Student: The target is glutaredoxin, with this sequence: MVEIIGSKYCLACRKLCETLDNRDIKYTFYDAFVPNERYVILQKIAEDEGYIAHPIAFYNGECLGEGVSVLSRIDKRLEEE

The starting minibinder is: SKEIEKLLKEMVKKVEEYEGDEKILKELASLMREVKSILPEARAREIANGLVSMSSIKSRKLKLKLKKAFEEVLSQ

A model of the two together, with the target as the first chain:
């Protein structure tokens, strides 16, 4: 399960989601400015690992990192399944 | 509320203009104080973290400087 935290104001987040959509990759997107308990949990995980820049991606609750590198890491984890 | 949405929209604009200018940083701190006066502390902290994280600021040092400025406002 791919989960992404970001915001509607974040260009890199929009580009990531567009790419995932074009590849028919299932994901859930959580916006920093829409109250959501899952966002708070995922943001805490990312913060504890030192990640601060959207987008931040997760695979089955495991943080994959931040920014432009998350796409390739999502692809790799999906290939391993 | 409309007050929070208006403040957020202005802060998003200012965050994207921020390249280390202390005037912009002070303006953002002032806007965050308005957010703090309207919302519970936990929600204001979520907004502050979101603004730092969503920004296209490439410098990690500048992102951390902005984060620190917001934390100072919120820690009163």

Tutor: None of these binders has been made or assayed; all structures and binding effects are predictions.

Student: What do p.Glu46Ser, p.Gly50Pro and p.Ser59Asp do to the starting binder?

Tutor: Predicted affinity falls. Beforehand, the binder's Glu46 rests on target Val40, its Gly50 skims target Ala32, Phe33 and His54, and its Ser59 has no steady partner. The mutant cannot be placed reliably. Proline may distort helix 3, but its effect is not isolated. The start remains the template, meaning the best design so far, on which the next mutant is built.

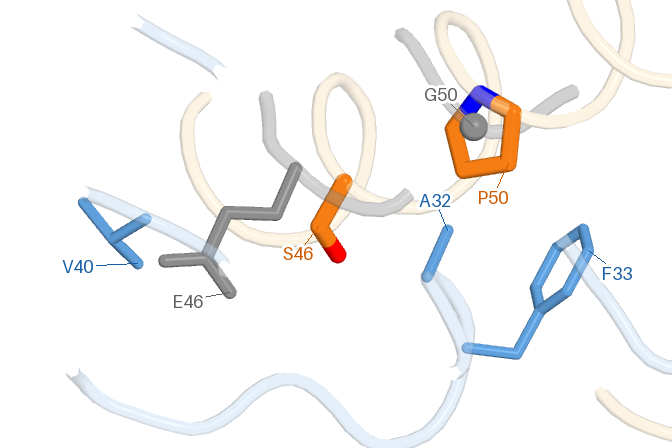
Binder replacements p.Gly50Pro and p.Glu46Ser, with old side chains gray, new ones orange, and target Ala32, Phe33 and Val40 blue. Each close-up shows one of several predicted models, with close polar atoms joined by dashes; the text counts only contacts that most of the models share.

Student: What about p.Arg43Glu?

Tutor: This mutant is expected to be a weaker binder. The binder's Arg43, in helix 3, hydrogen-bonds to the backbone of target Phe33 and lies against Phe33 and Pro35. With glutamate, the binding arrangement is uncertain. The shorter, negative side chain probably cannot reproduce arginine's reach and hydrogen bonding.

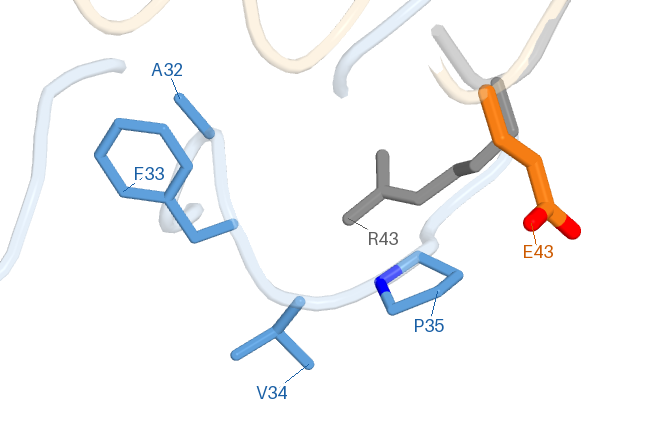
Replacement p.Arg43Glu beside target Phe33 and Pro35.

Student: And p.Ser53Gly?

Tutor: Predicted affinity rises sharply, and this mutant becomes the template. The binder's Ser53, at the end of helix 3, hydrogen-bonds to the backbone of target Ile52 and leans on His54. Glycine gives up both contacts but keeps a backbone-to-backbone hydrogen bond with His54. Elsewhere, binder Met54 trades target Phe33 for Cys10, and binder Lys67 gains target Ile52. Having no side chain plausibly lets the two backbones meet with less strain.

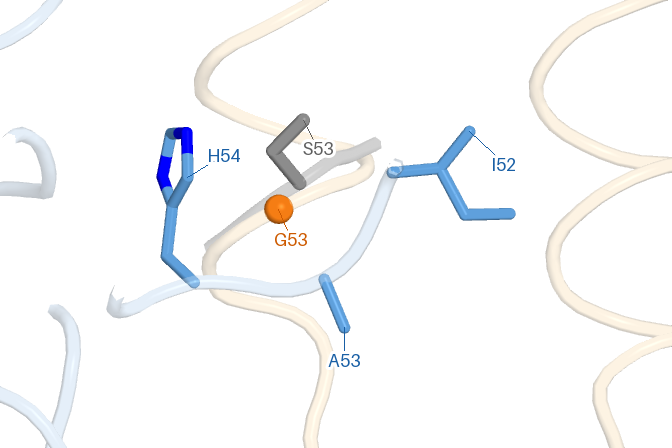
Replacement p.Ser53Gly with target Ile52, Ala53 and His54.

Student: How does p.Gly53Arg fare?

Tutor: The modelled interface deteriorates. The binder sits differently, and in place of the backbone bond to target His54, its arginine hydrogen-bonds to the backbone of target Ala32 and touches Ala32, Pro35 and Tyr39. These contacts apparently do not make up for the arrangement glycine allows.

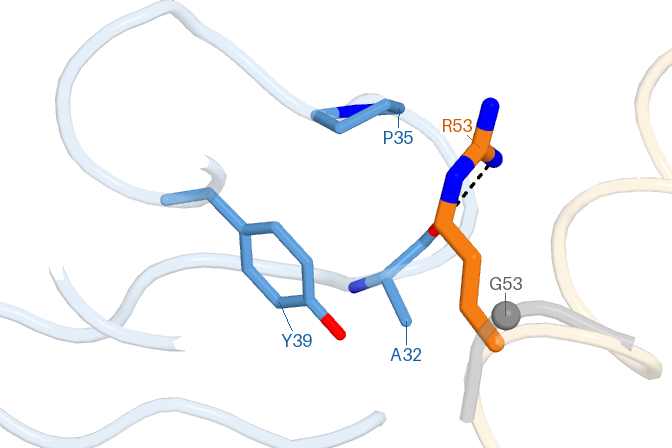
Replacement p.Gly53Arg near target Ala32, Pro35 and Tyr39, with the old binder laid onto the new pose.

Student: Suppose p.Leu8Met, p.Gly53Trp and p.Lys67Trp come together.

Tutor: Predicted binding is greatly reduced, with no dependable model of the complex. In the template, binder Leu8 covers target Tyr9 and Phe33, binder Gly53 pairs with target His54, and binder Lys67 forms a salt bridge with target Glu47. The tryptophans add bulk and remove that positive charge, though no single replacement can be blamed.

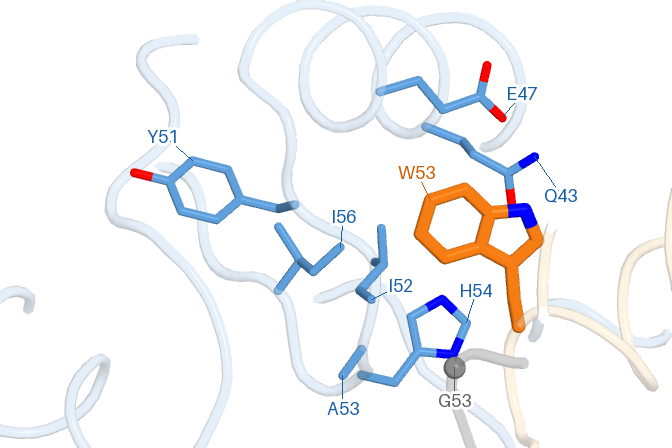
Replacement p.Gly53Trp among target Glu47, Ile52 and His54.

Student: What happens with p.Val12Met?

Tutor: It is predicted to be harmful. The binder's Val12, in helix 1, touches target Tyr9. Methionine reaches target Phe33 as well, but binder Leu8 loses its contact with Tyr9. The longer side chain may crowd its neighbour one helical turn away.

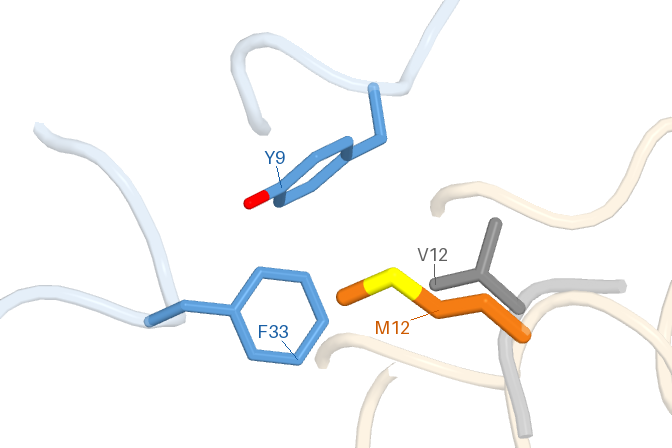
Replacement p.Val12Met next to target Tyr9 and Phe33.

Student: What does p.Arg43Lys do?

Tutor: Predicted affinity falls. In this template, binder Arg43 lies against target Pro35, whereas lysine finds no lasting contact. Positive charge alone therefore seems insufficient; arginine's flat end may fit the proline ring better.

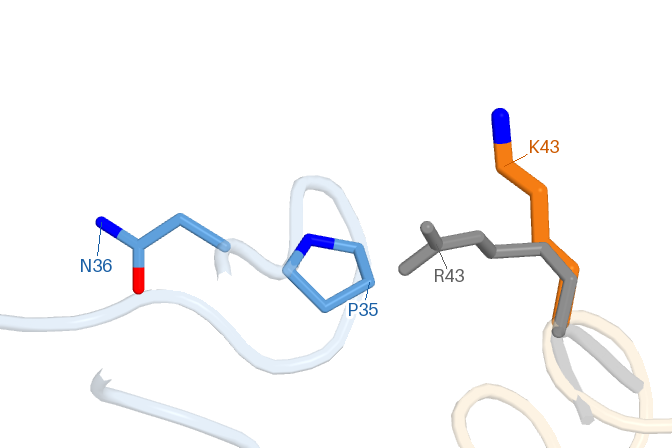
Replacement p.Arg43Lys near target Pro35 and Asn36.

Student: How about p.Leu8Met, p.Arg43Val and p.Leu64Phe?

Tutor: This mutant is expected to be a much weaker binder. The original side chains meet target Tyr9 and Phe33, Pro35, and Ile52, respectively, so three helices have their contacts altered at once. The mutant's placement is too uncertain to show which replacement matters.

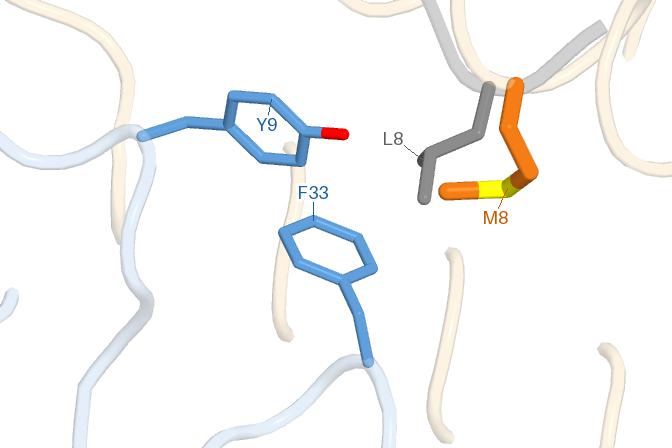
Replacement p.Leu8Met with target Tyr9 and Phe33.

Student: And p.Lys9Glu with p.Arg43Met and p.Gly50Ala?

Tutor: The modelled interface deteriorates badly. Binder position 9 only grazes target Tyr9 before and after. The new alanine presses on target Phe33, but the methionine lets go of target Pro35. Binder Leu8, Glu46 and Met54 also lose target Tyr9, Val40 and Cys10, respectively. The added methyl group might push helix 3 outward, but this mutant cannot establish that.

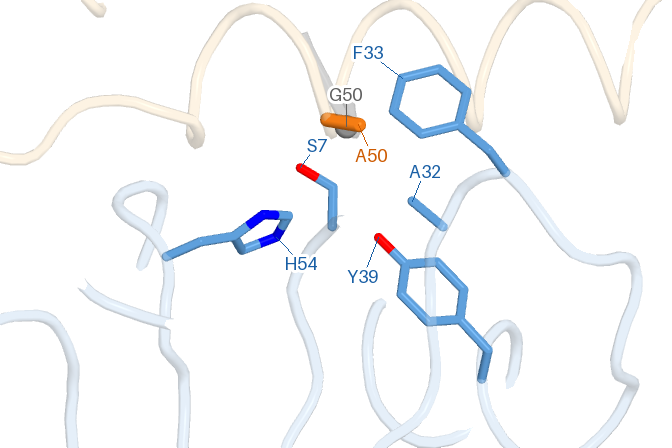
Replacement p.Gly50Ala amid target Ala32, Phe33, Tyr39 and His54.

Student: What comes of p.Gly53Asn?

Tutor: Predicted binding is reduced. Asparagine hydrogen-bonds to the backbones of target Ile52 and His54 and touches Ala53 and His54, while binder Ser55 gains bonds to target Tyr9 and Leu11. However, the backbone-to-backbone bond with His54 disappears, binder Leu8 leaves target Tyr9 and Phe33, and binder Met54 leaves target Cys10. The added hydrogen bonds seem not to repay those losses.

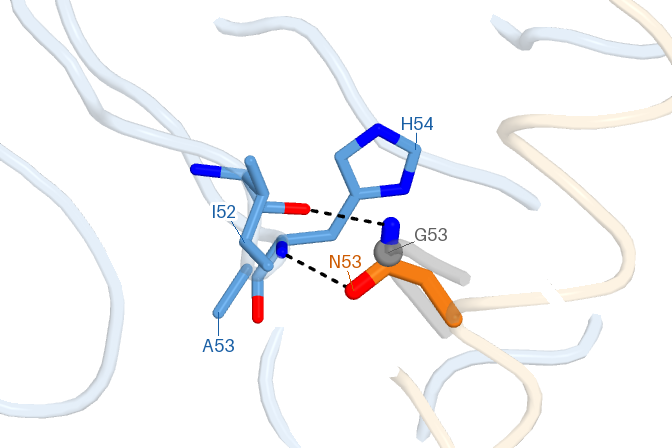
Replacement p.Gly53Asn beside target Ile52, Ala53 and His54.

Student: What about p.Lys9Trp, p.Arg43Val and p.Gly53Phe?

Tutor: Predicted affinity falls steeply. Tryptophan settles on target Tyr9, valine retains target Pro35, and phenylalanine keeps the backbone bond while spreading over target residues including Glu47, Ile52 and His54. Although other contacts also appear, binder Met54 loses target Tyr9 and Cys10, and binder Arg60 loses its salt bridge to target Glu66. Accommodating large rings may cost more elsewhere than it gains locally.

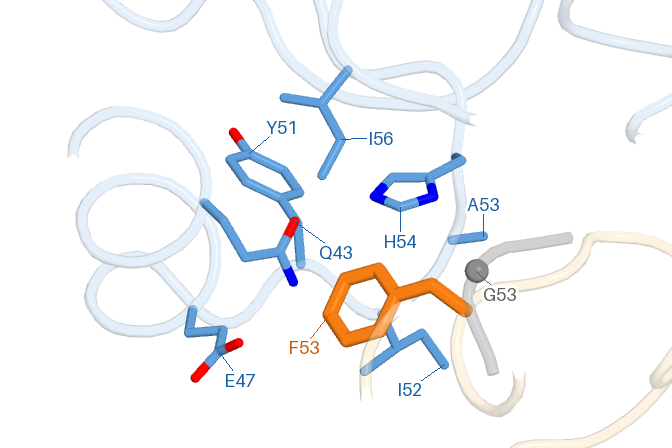
Replacement p.Gly53Phe among target Glu47, Tyr51, Ile52, His54 and Ile56.

Student: How does p.Leu51Glu compare with the template?

Tutor: It is predicted to be very harmful. The binder's Leu51, in helix 3, sits against target Phe33, and with glutamate no trustworthy complex emerges. Burying a carboxylate against a nonpolar ring is probably costly.

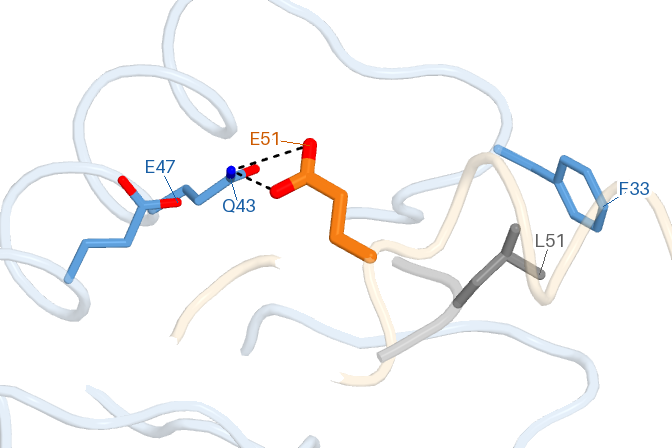
Replacement p.Leu51Glu with target Phe33, Gln43 and Glu47.

Student: And the opposite charge, p.Leu51Lys?

Tutor: Predicted binding is again greatly reduced. Leucine's contact with target Phe33 gives way to an unresolved binding mode. Since both charges fare poorly, this spot appears to need an uncharged, largely hydrophobic side chain.

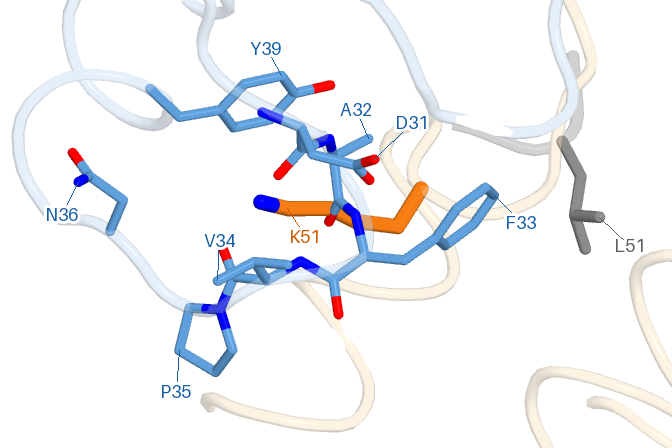
Replacement p.Leu51Lys near target Ala32, Phe33 and Pro35, with the mutant laid onto the earlier design's pose.

Student: What is the effect of p.Leu64Lys?

Tutor: The mutant is expected to be a weaker binder. The binder's Leu64, in helix 4, nestles against target Ile52, which lysine merely brushes. A branched hydrocarbon likely suits that surface better than a flexible chain whose charged tip prefers water.

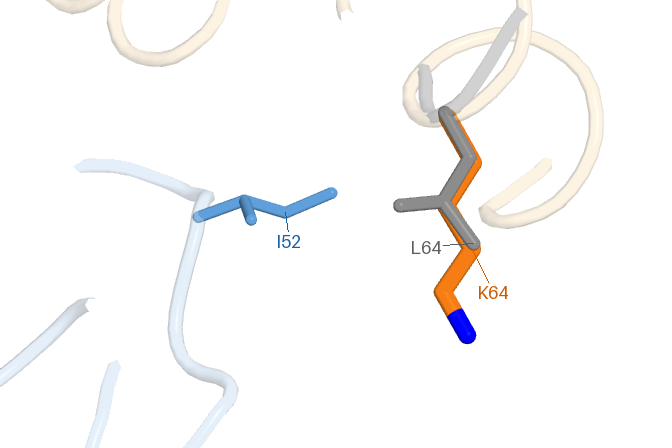
Replacement p.Leu64Lys beside target Ile52.

Student: What about p.Leu51Tyr?

Tutor: The modelled interface improves, making this the new template. Tyrosine keeps leucine's contact with target Phe33, and binder Ser55 now touches target Ala12 and hydrogen-bonds to its backbone. Meanwhile, binder Leu8 loosens from target Tyr9 and Phe33, and binder Met54 from target Cys10. The gain may come from pairing two aromatic rings, from the new loop contact, or both.

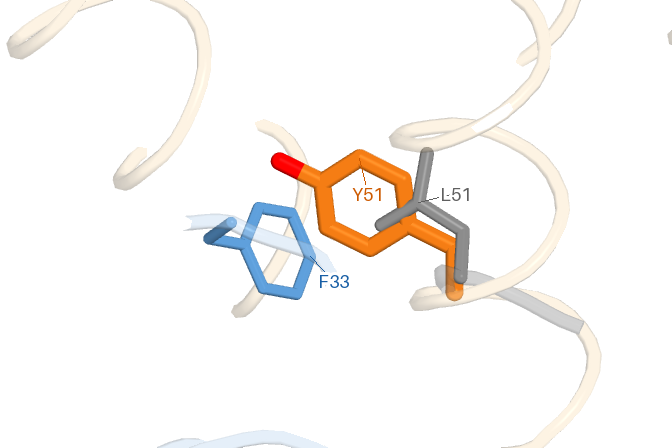
Replacement p.Leu51Tyr next to target Phe33.

Student: How does p.Leu64Lys behave on this template?

Tutor: Predicted affinity falls here too. Lysine again makes only glancing contact with target Ile52, where leucine fits closely. The same result in two backgrounds supports a hydrophobic preference at binder position 64.

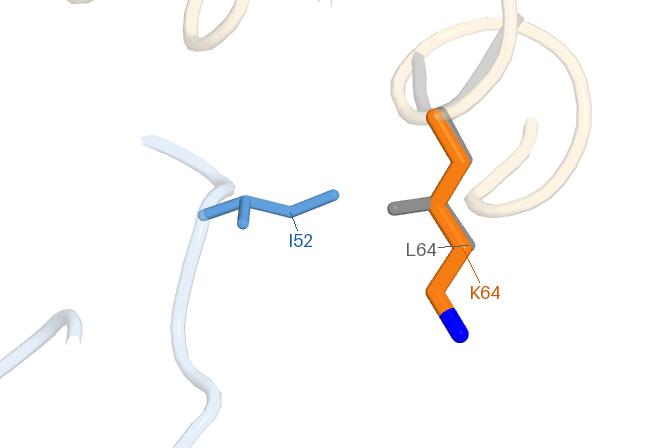
Replacement p.Leu64Lys with target Ile52.

Student: What do p.Leu8Ile, p.Arg43Gln and p.Glu46Ala do together?

Tutor: Predicted binding is improved, and all three enter the template. Isoleucine engages target Tyr9 and Phe33, where leucine hardly reaches Phe33. Glutamine stays on target Pro35, though it lacks the bond that arginine makes to the backbone of target Ala32 in the preceding template. Alanine meets target Tyr39 instead of glutamate's partner, Val40. Renewed helix 1 packing could explain the gain, but the credit belongs to the set.

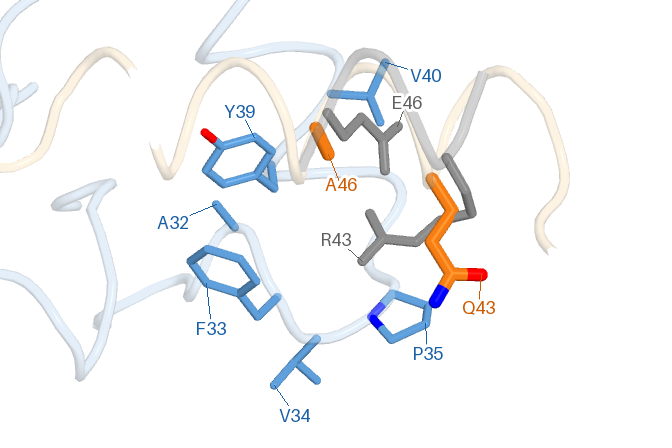
Replacements p.Arg43Gln and p.Glu46Ala near target Ala32, Pro35, Tyr39 and Val40.

Student: And p.Ile8Ala, p.Ala46Glu and p.Ile47Leu?

Tutor: That combination is predicted to be very harmful, so the template stays. Alanine scarcely reaches target Tyr9 and loses Phe33. Glutamate lies against target Pro35 and Tyr39, while leucine, like the isoleucine it replaces, touches target Phe33. Lost hydrophobic coverage and a charge beside those rings are plausible causes that cannot be separated here.

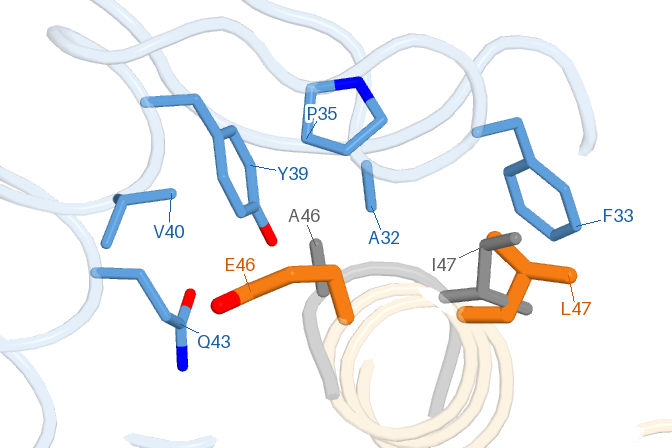
Replacements p.Ala46Glu and p.Ile47Leu beside target Phe33, Pro35 and Tyr39.

Student: Which design is best overall?

Tutor: The one carrying p.Leu8Ile, p.Arg43Gln, p.Glu46Ala, p.Leu51Tyr and p.Ser53Gly, which is expected to be a much stronger binder than the start and has a confidently modelled interface. Its sequence is: SKEIEKLIKEMVKKVEEYEGDEKILKELASLMREVKSILPEAQARAIANGYVGMSSIKSRKLKLKLKKAFEEVLSQ

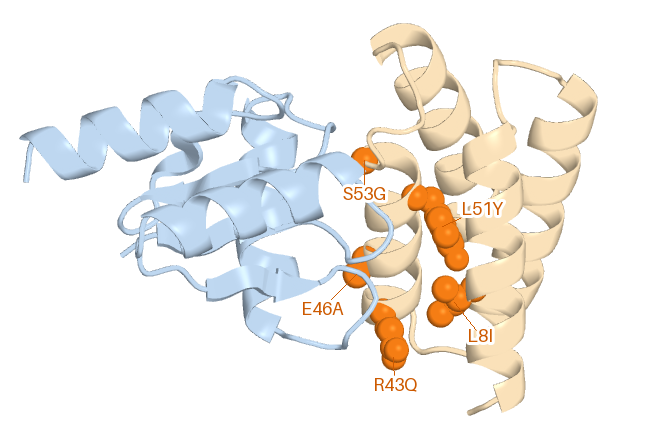
The whole final complex, with the target pale blue, the binder pale orange, and side chains that differ from the start as orange spheres.

Student: So what does this target want from a binder?

Tutor: The predictions favor glycine at binder position 53, bonded backbone to backbone with target His54. Serine, asparagine and arginine all fare worse there, as do combinations containing an aromatic ring at that position.

They also favor hydrophobic cover for target Tyr9 and Phe33, supplied by binder Ile8, Val12, Ile47, Tyr51 and Met54. Tyrosine is preferred to leucine at position 51, and valine to methionine at position 12. Binder Gln43 and Ala46 meet target Pro35 and Tyr39, although they are supported only as a set with Ile8.

On helix 4, the models prefer a nonpolar Leu64 against target Ile52, flanked by salt bridges from binder Arg60 to target Glu66 and from binder Lys67 to target Glu47. Binder Asn49 and Ser55 add hydrogen bonds to target Glu47 and Ala12, though none of these polar residues is varied alone.

The predictions argue against either charge at binder position 51, lysine at 64, and glutamate or lysine at 43. Keeping binder Gly50 looks prudent, with evidence only from combined replacements. Across the site, they tend to disfavor larger side chains that add local contacts while disturbing the fit elsewhere.